# Tuning a minibinder against an arthropod Nab domain protein

The target is a Nab N-terminal domain-containing protein from Arthropoda.

Target sequence: MTSIPGNEAELQLYRVMQRASLLAYYDTLLEMGGDDLQQLCEAGEEEFLEIMALVGMANKPLHVRRMQKALQEWFNNPGE

Starting binder: GHLSPSERRRRELRRLRRRLARSPRYARRWVAREERKIARASGRDRRRLERRLRRLRRLFGRHAREVRAEIAELEAQQ

The structures and binding effects described here may be plausible, but all are computed predictions rather than measurements.

## Trial 1

Q: How does a binder with Trp30→Gln and Arg33→Leu stack up against the starting design?

A: Far behind it in predicted binding. In the binder's first helix, Trp30 lies against the target's Met32, Gly34, Gln39, Leu40 and Ile51 and hydrogen-bonds to Glu47, while Arg33 forms salt bridges with Asp36 and Glu42. The variant finds no convincing placement. Losing either the broad ring or the charge could be responsible, and the starting binder remains the working design.

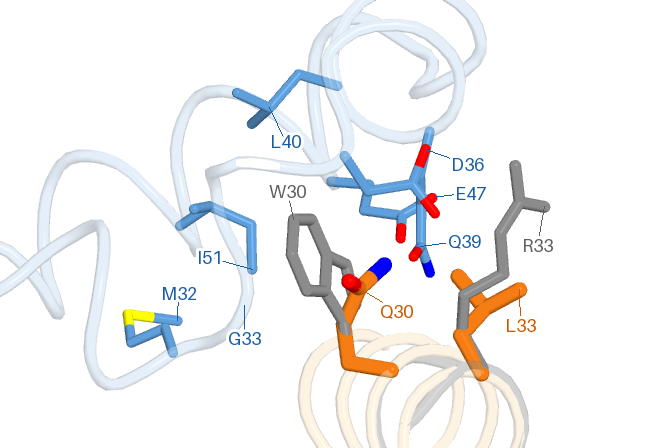
Trp30→Gln and Arg33→Leu laid onto the earlier pose near target Met32, Asp36, Gln39 and Ile51, with old side chains gray, new ones orange and target residues blue. Only one of the repeated predictions is pictured each time, with dashes for its possible hydrogen bonds; the text counts only contacts that most of the models share.

## Trial 2

Q: Is Arg19→Tyr predicted to strengthen or weaken binding?

A: To weaken it greatly. Arg19, in the first helix, rests against the target's Glu50 and pairs with its charge. With tyrosine, the model cannot dock the binder reliably, which suggests that a neutral ring is a poor substitute beside this acidic surface. Arg19 stays.

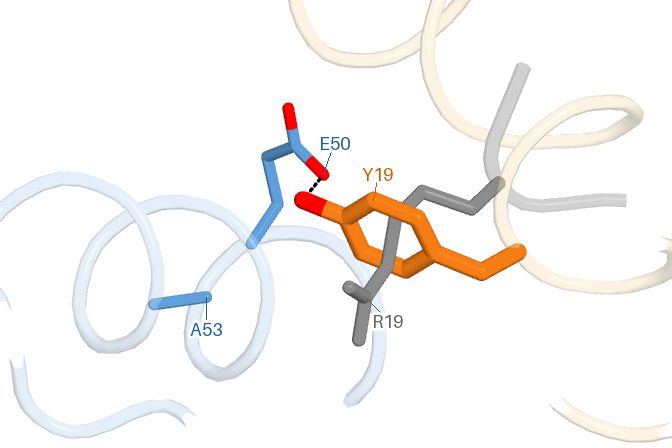
Arg19→Tyr with target Glu50 and Ala53.

## Trial 3

Q: Is Arg29→Asn expected to increase affinity?

A: No, a decrease is expected. The binder's Arg29 makes salt bridges with target Glu42 and Glu47 and a backbone hydrogen bond with Gln39. Asparagine holds no lasting contact, probably because it is short and uncharged. Nearby bonds reshuffle, with binder Arg33 picking up Glu47 as Trp30 lets go of it. The mutation is dropped.

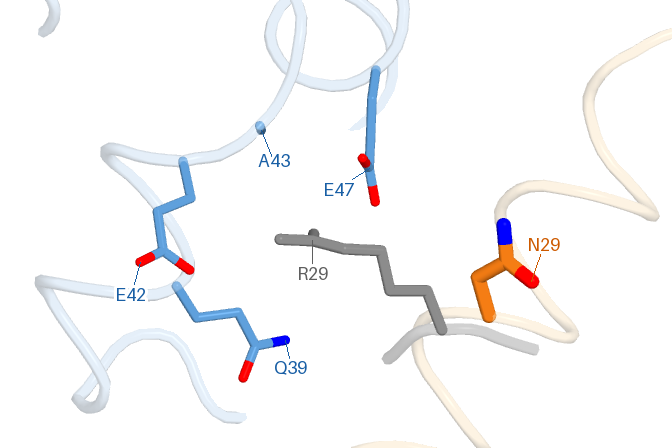
Arg29→Asn with target Gln39, Glu42 and Glu47.

## Trial 4

Q: Does Leu59→Val make the binder stickier?

A: No, it is predicted to be less sticky. From the second helix, Leu59 touches both Met32 and Leu54 on the target. Valine reaches only Leu54. It is still hydrophobic, but apparently too short to span this patch, so leucine stays.

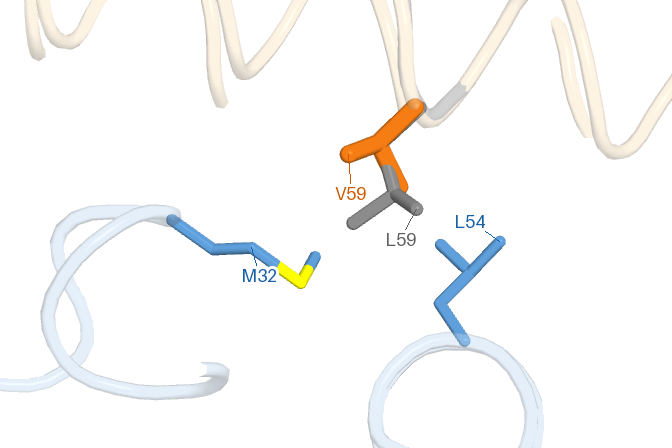
Leu59→Val with target Met32 and Leu54.

## Trial 5

Q: How does the Tyr26→His variant fare against the working design?

A: Better, according to the prediction. Tyr26 sits in the first helix against the target's Glu46, Glu47 and Glu50. Histidine still leans on Glu46 and Glu47 and now hydrogen-bonds to Glu50, so a compact ring with a donor nitrogen seems well matched to this acidic cluster. Binder Arg52 and Phe60 also gain contact with target Gly33 and Glu50, respectively. His26 joins the working design.

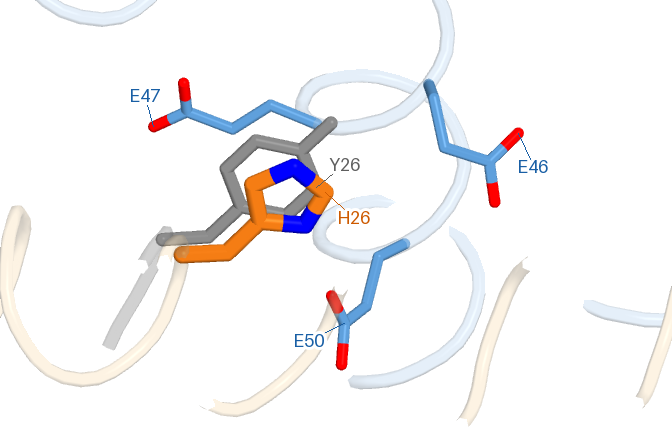
Tyr26→His with target Glu46, Glu47 and Glu50.

## Trial 6

Q: Do Arg29→Lys and Glu34→Gly compromise binding?

A: No, they are predicted to strengthen it. Lys29 keeps the salt bridge to target Glu47 and also nestles against that residue. The binder's Glu34 only grazes target Met32 and Gly33, and glycine makes no lasting contact. Binder Arg33 trades Glu42 for the target's Gly33–Asp36 loop, though Lys37 loses Asp36. Removing an acid near this acidic loop may help, but neither mutation is tested alone. Both carry forward.

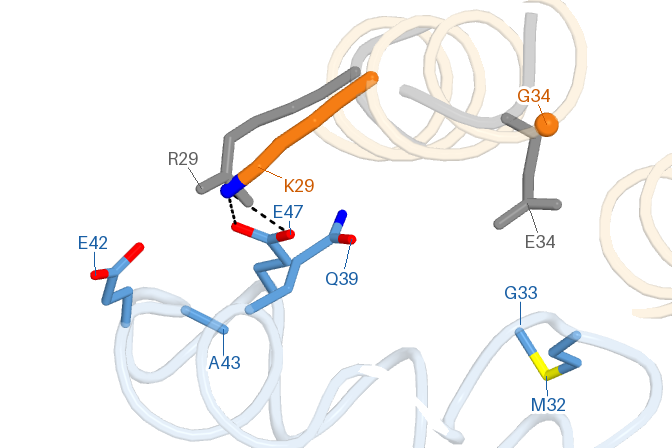
Arg29→Lys and Glu34→Gly with target Met32, Gly33 and Glu47.

## Trial 7

Q: How does the variant with Arg19→Tyr and Ser23→Asn stack up against the working design?

A: It is predicted to fall far behind. Binder Arg19 now pairs with target Glu46 while touching Glu50, and Ser23 hydrogen-bonds to Glu50. The variant has no dependable bound arrangement. Tyr19 alone has this effect in trial 2, so little can be concluded about Asn23. Neither is kept.

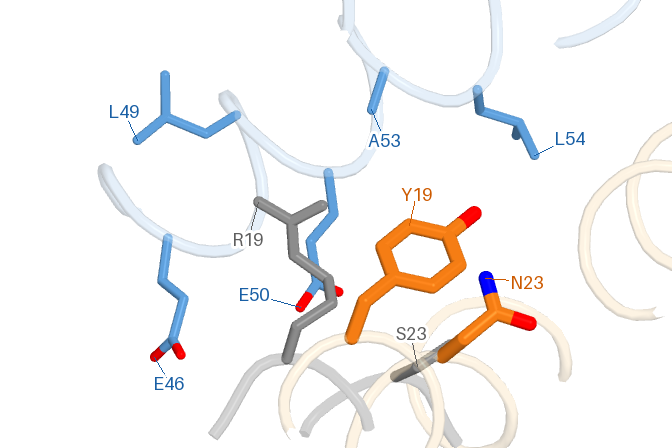
Arg19→Tyr and Ser23→Asn with target Glu46, Glu50 and Leu54.

## Trial 8

Q: Is Arg55→Gln predicted to strengthen or weaken binding?

A: To strengthen it. Arg55, in the second helix, lies against target Glu31 and forms a salt bridge with it. Glutamine keeps the touch without the charge pairing, and binder Trp30 loses contact with target Met32. These losses do not explain the gain, though they suggest the bridge is dispensable. The working design takes Gln55.

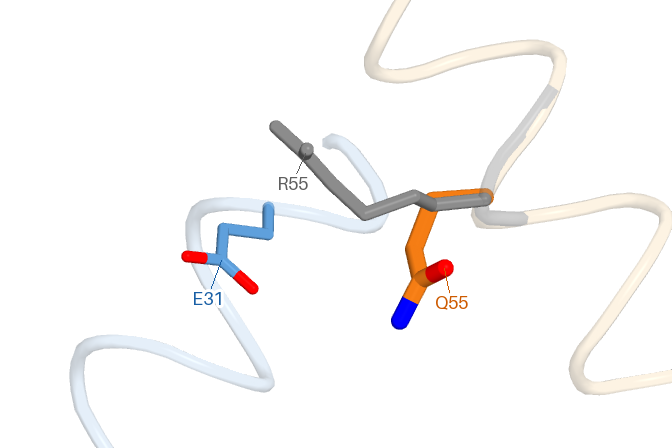
Arg55→Gln with target Glu31.

## Trial 9

Q: Are Gly34→Gln and His63→Arg expected to increase affinity?

A: No, affinity is expected to fall. Binder Gln34 adds a hydrogen bond to the backbone of target Gly33, but binder Arg33 loses its own. In the second helix, His63 fits against target Glu50 and Leu54, whereas arginine keeps only Leu54. Binder Arg19 also disengages, with Arg18 and Arg22 taking over at Glu46. Looser contact around Glu50 may be the cost, and both mutations are set aside.

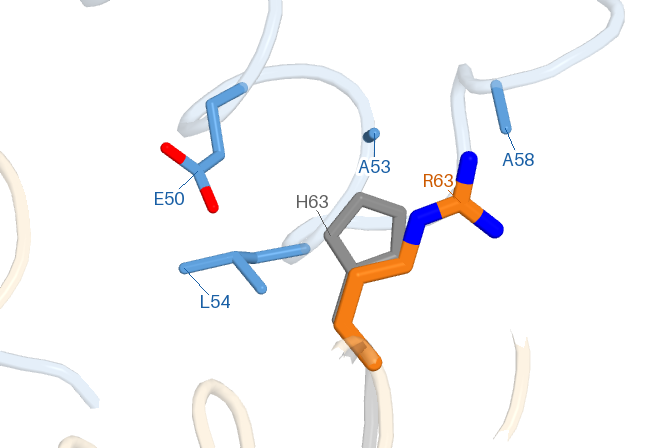
His63→Arg with target Glu50, Ala53 and Leu54.

## Trial 10

Q: Does His63→Arg on its own make the binder stickier?

A: No, it is predicted to be much less sticky. The new arginine abandons target Glu50 and Leu54 for a salt bridge with Glu46, and the whole binder shifts. Binder Arg19 and Ser23 lose their contacts with Glu50. The compact histidine ring seems to help seat the binder in a way that a long, flexible cation does not. His63 stays.

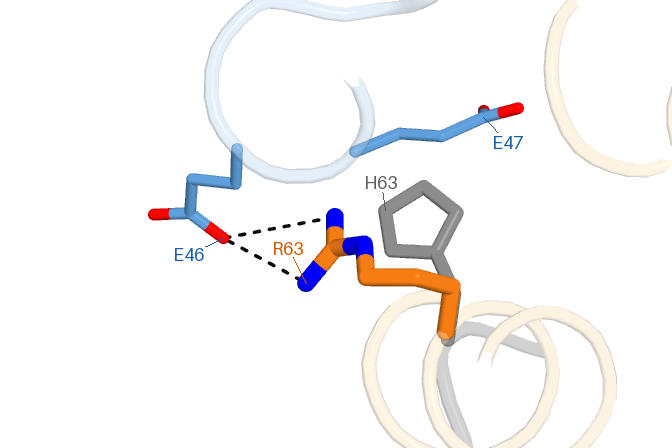
His63→Arg with target Glu46 and Glu47, the old binder laid onto the new pose.

## Trial 11

Q: How does the variant with Gly34→Gln and Gln55→Lys fare against the working design?

A: About equally in predicted binding. Lys55 restores a salt bridge to target Glu31, and binder Gln34 just brushes target Gly33. Meanwhile, binder Arg33 loses its bonds to the Gly33 backbone and Asp35. The changes may cancel out or may each matter little. The working design is unchanged.

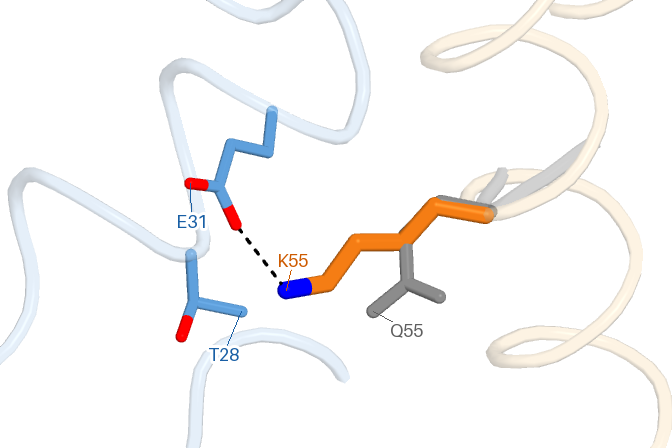
Gln55→Lys with target Thr28 and Glu31.

## Trial 12

Q: Do Leu59→Glu and Phe60→Trp compromise binding?

A: Yes, severely, in the prediction. Binder Glu59 still touches target Met32, but loses Leu54 and brings its negative charge close to Glu31. Trp60 keeps phenylalanine's contacts with target Glu50 and Leu54 and extends to Met32 and Ile51. Across the interface, binder Arg33 loosens its hold on the loop. Charge repulsion is a likely culprit, although the larger ring may contribute. Both are discarded.

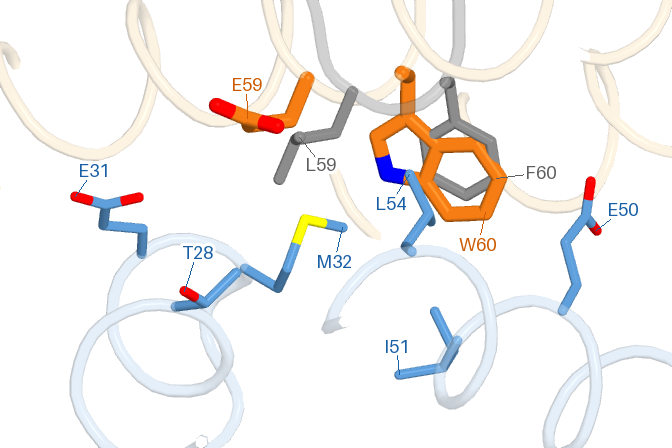
Leu59→Glu and Phe60→Trp with target Glu31, Met32, Ile51 and Leu54.

## Trial 13

Q: How does the variant with Lys29→Arg and Arg52→Lys stack up against the working design?

A: Far behind in predicted binding. Binder Arg29 keeps target Glu47 and adds a bridge to Glu42. In the second helix, Arg52 pairs with target Glu10 and touches Leu30 and Glu31, but lysine retains only Glu31. Binder Arg33 again loses Gly33 and Asp35, and Leu59 loses Leu54. Arginine's reach may matter at 52, though the swap at 29 also reverses part of an earlier gain. Neither is adopted.

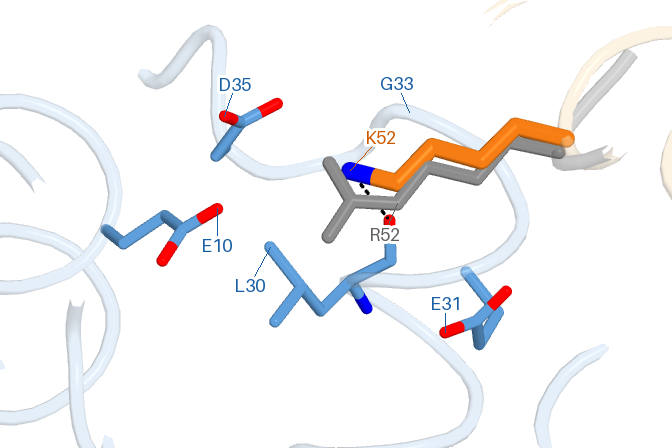
Arg52→Lys with target Glu10, Leu30 and Glu31.

## Trial 14

Q: Are Arg19→Glu and Leu56→Ile predicted to strengthen or weaken binding?

A: To weaken it. Binder Glu19 gives up arginine's contacts with target Glu46 and Glu50, as one might expect of an acid facing acids, while Arg18 and Arg22 step in at Glu46. Ile56 touches target Met32 just as leucine does. The binder's Arg33 and Lys37 also lose their bridges to Asp35. The charge reversal looks the likelier cause, but both mutations are left behind.

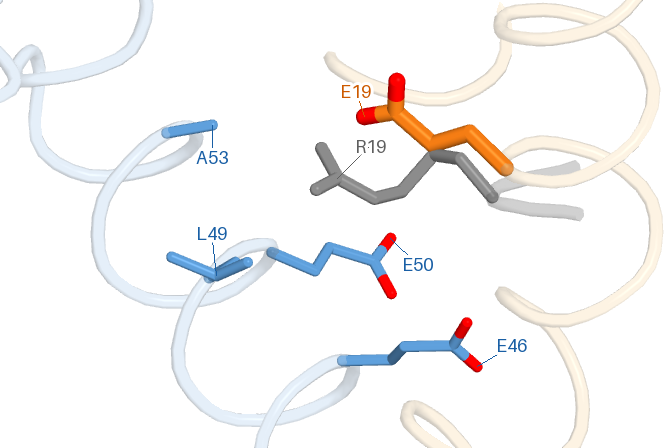
Arg19→Glu with target Glu46 and Glu50.

## Trial 15

Q: Are Arg33→His and Lys37→Arg expected to increase affinity?

A: Yes, an increase is expected. Binder Arg33 engages the target's Gly33 backbone, Asp35, Asp36 and Gln39. Histidine covers less ground, hydrogen-bonding to Asp36 and Gln39. A helical turn away, Arg37 keeps lysine's bridge to Asp35 and takes over the Gly33 backbone bond. The pair seems to share the loop effectively, though their separate effects are unknown. Both enter the working design.

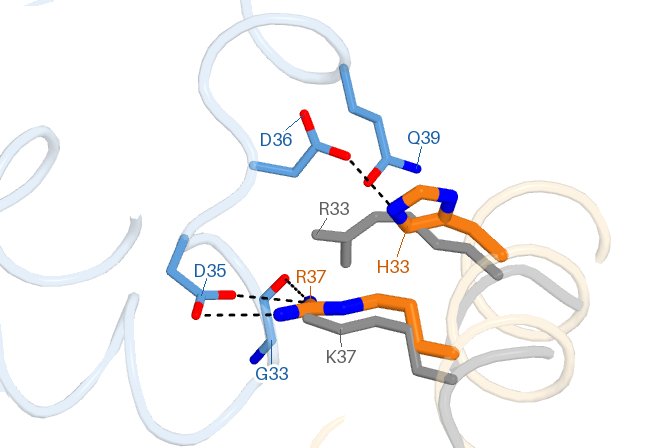
Arg33→His and Lys37→Arg with target Gly33, Asp35, Asp36 and Gln39.

## Trial 16

Q: Do Arg58→Gln and His63→Arg make the binder stickier?

A: No, the prediction is far less sticky. Neither residue at binder position 58 holds a persistent contact. Arg63 touches target Leu54 but loses Glu50, binder Arg19 lets go of Glu46 and Glu50, and Arg37 loses its backbone bond. Given trial 10, Arg63 could account for the decline by itself. Both mutations are dropped.

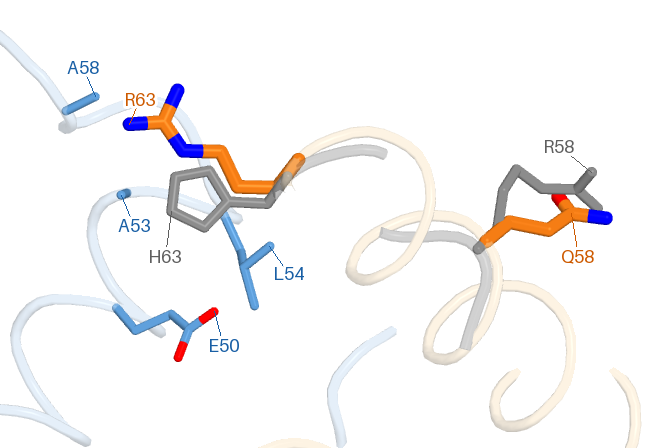
Arg58→Gln and His63→Arg with target Glu50, Ala53 and Leu54.

## The final design

The best design overall comes from trial 15 and carries Tyr26→His, Arg29→Lys, Arg33→His, Glu34→Gly, Lys37→Arg and Arg55→Gln. It is predicted to bind far better than the starting binder, with a confidently modelled interface.

Final binder: GHLSPSERRRRELRRLRRRLARSPRHARKWVAHGERRIARASGRDRRRLERRLRQLRRLFGRHAREVRAEIAELEAQQ

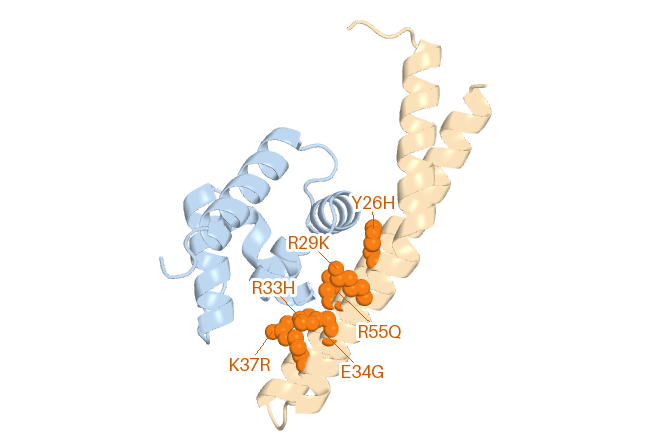
The whole final complex, with the target pale blue, the binder pale orange and side chains that differ from the start as orange spheres.

## What this target wants

Along the target's Glu46, Glu47 and Glu50, the predictions favor positive charges and hydrogen-bond donors on the binder: Arg19, Ser23, His26 and Lys29. At the target's Gly33–Gln39 stretch, they favor His33 together with Arg37. Binder Arg52 ties together target Glu10, Glu31 and Asp35, with Arg48 also pairing with Glu10, while neutral glutamine serves well at 55.

Between these charged regions, the modelled interface relies on sizeable hydrophobic side chains. Binder Trp30 covers target Leu40 and Ile51, and Leu56, Leu59 and Phe60 cover the patch formed by Met32, Ile51 and Leu54. His63 sits at its edge, against Glu50 and Leu54.

The predictions argue against tyrosine at binder position 19, asparagine at 29, valine at 59 and arginine at 63. On evidence from paired mutations only, they also discourage acids at 19 or 59, glutamine at 30 and lysine at 52. Even on this acidic target, they favor a side chain that fits its site over one that merely adds a salt bridge.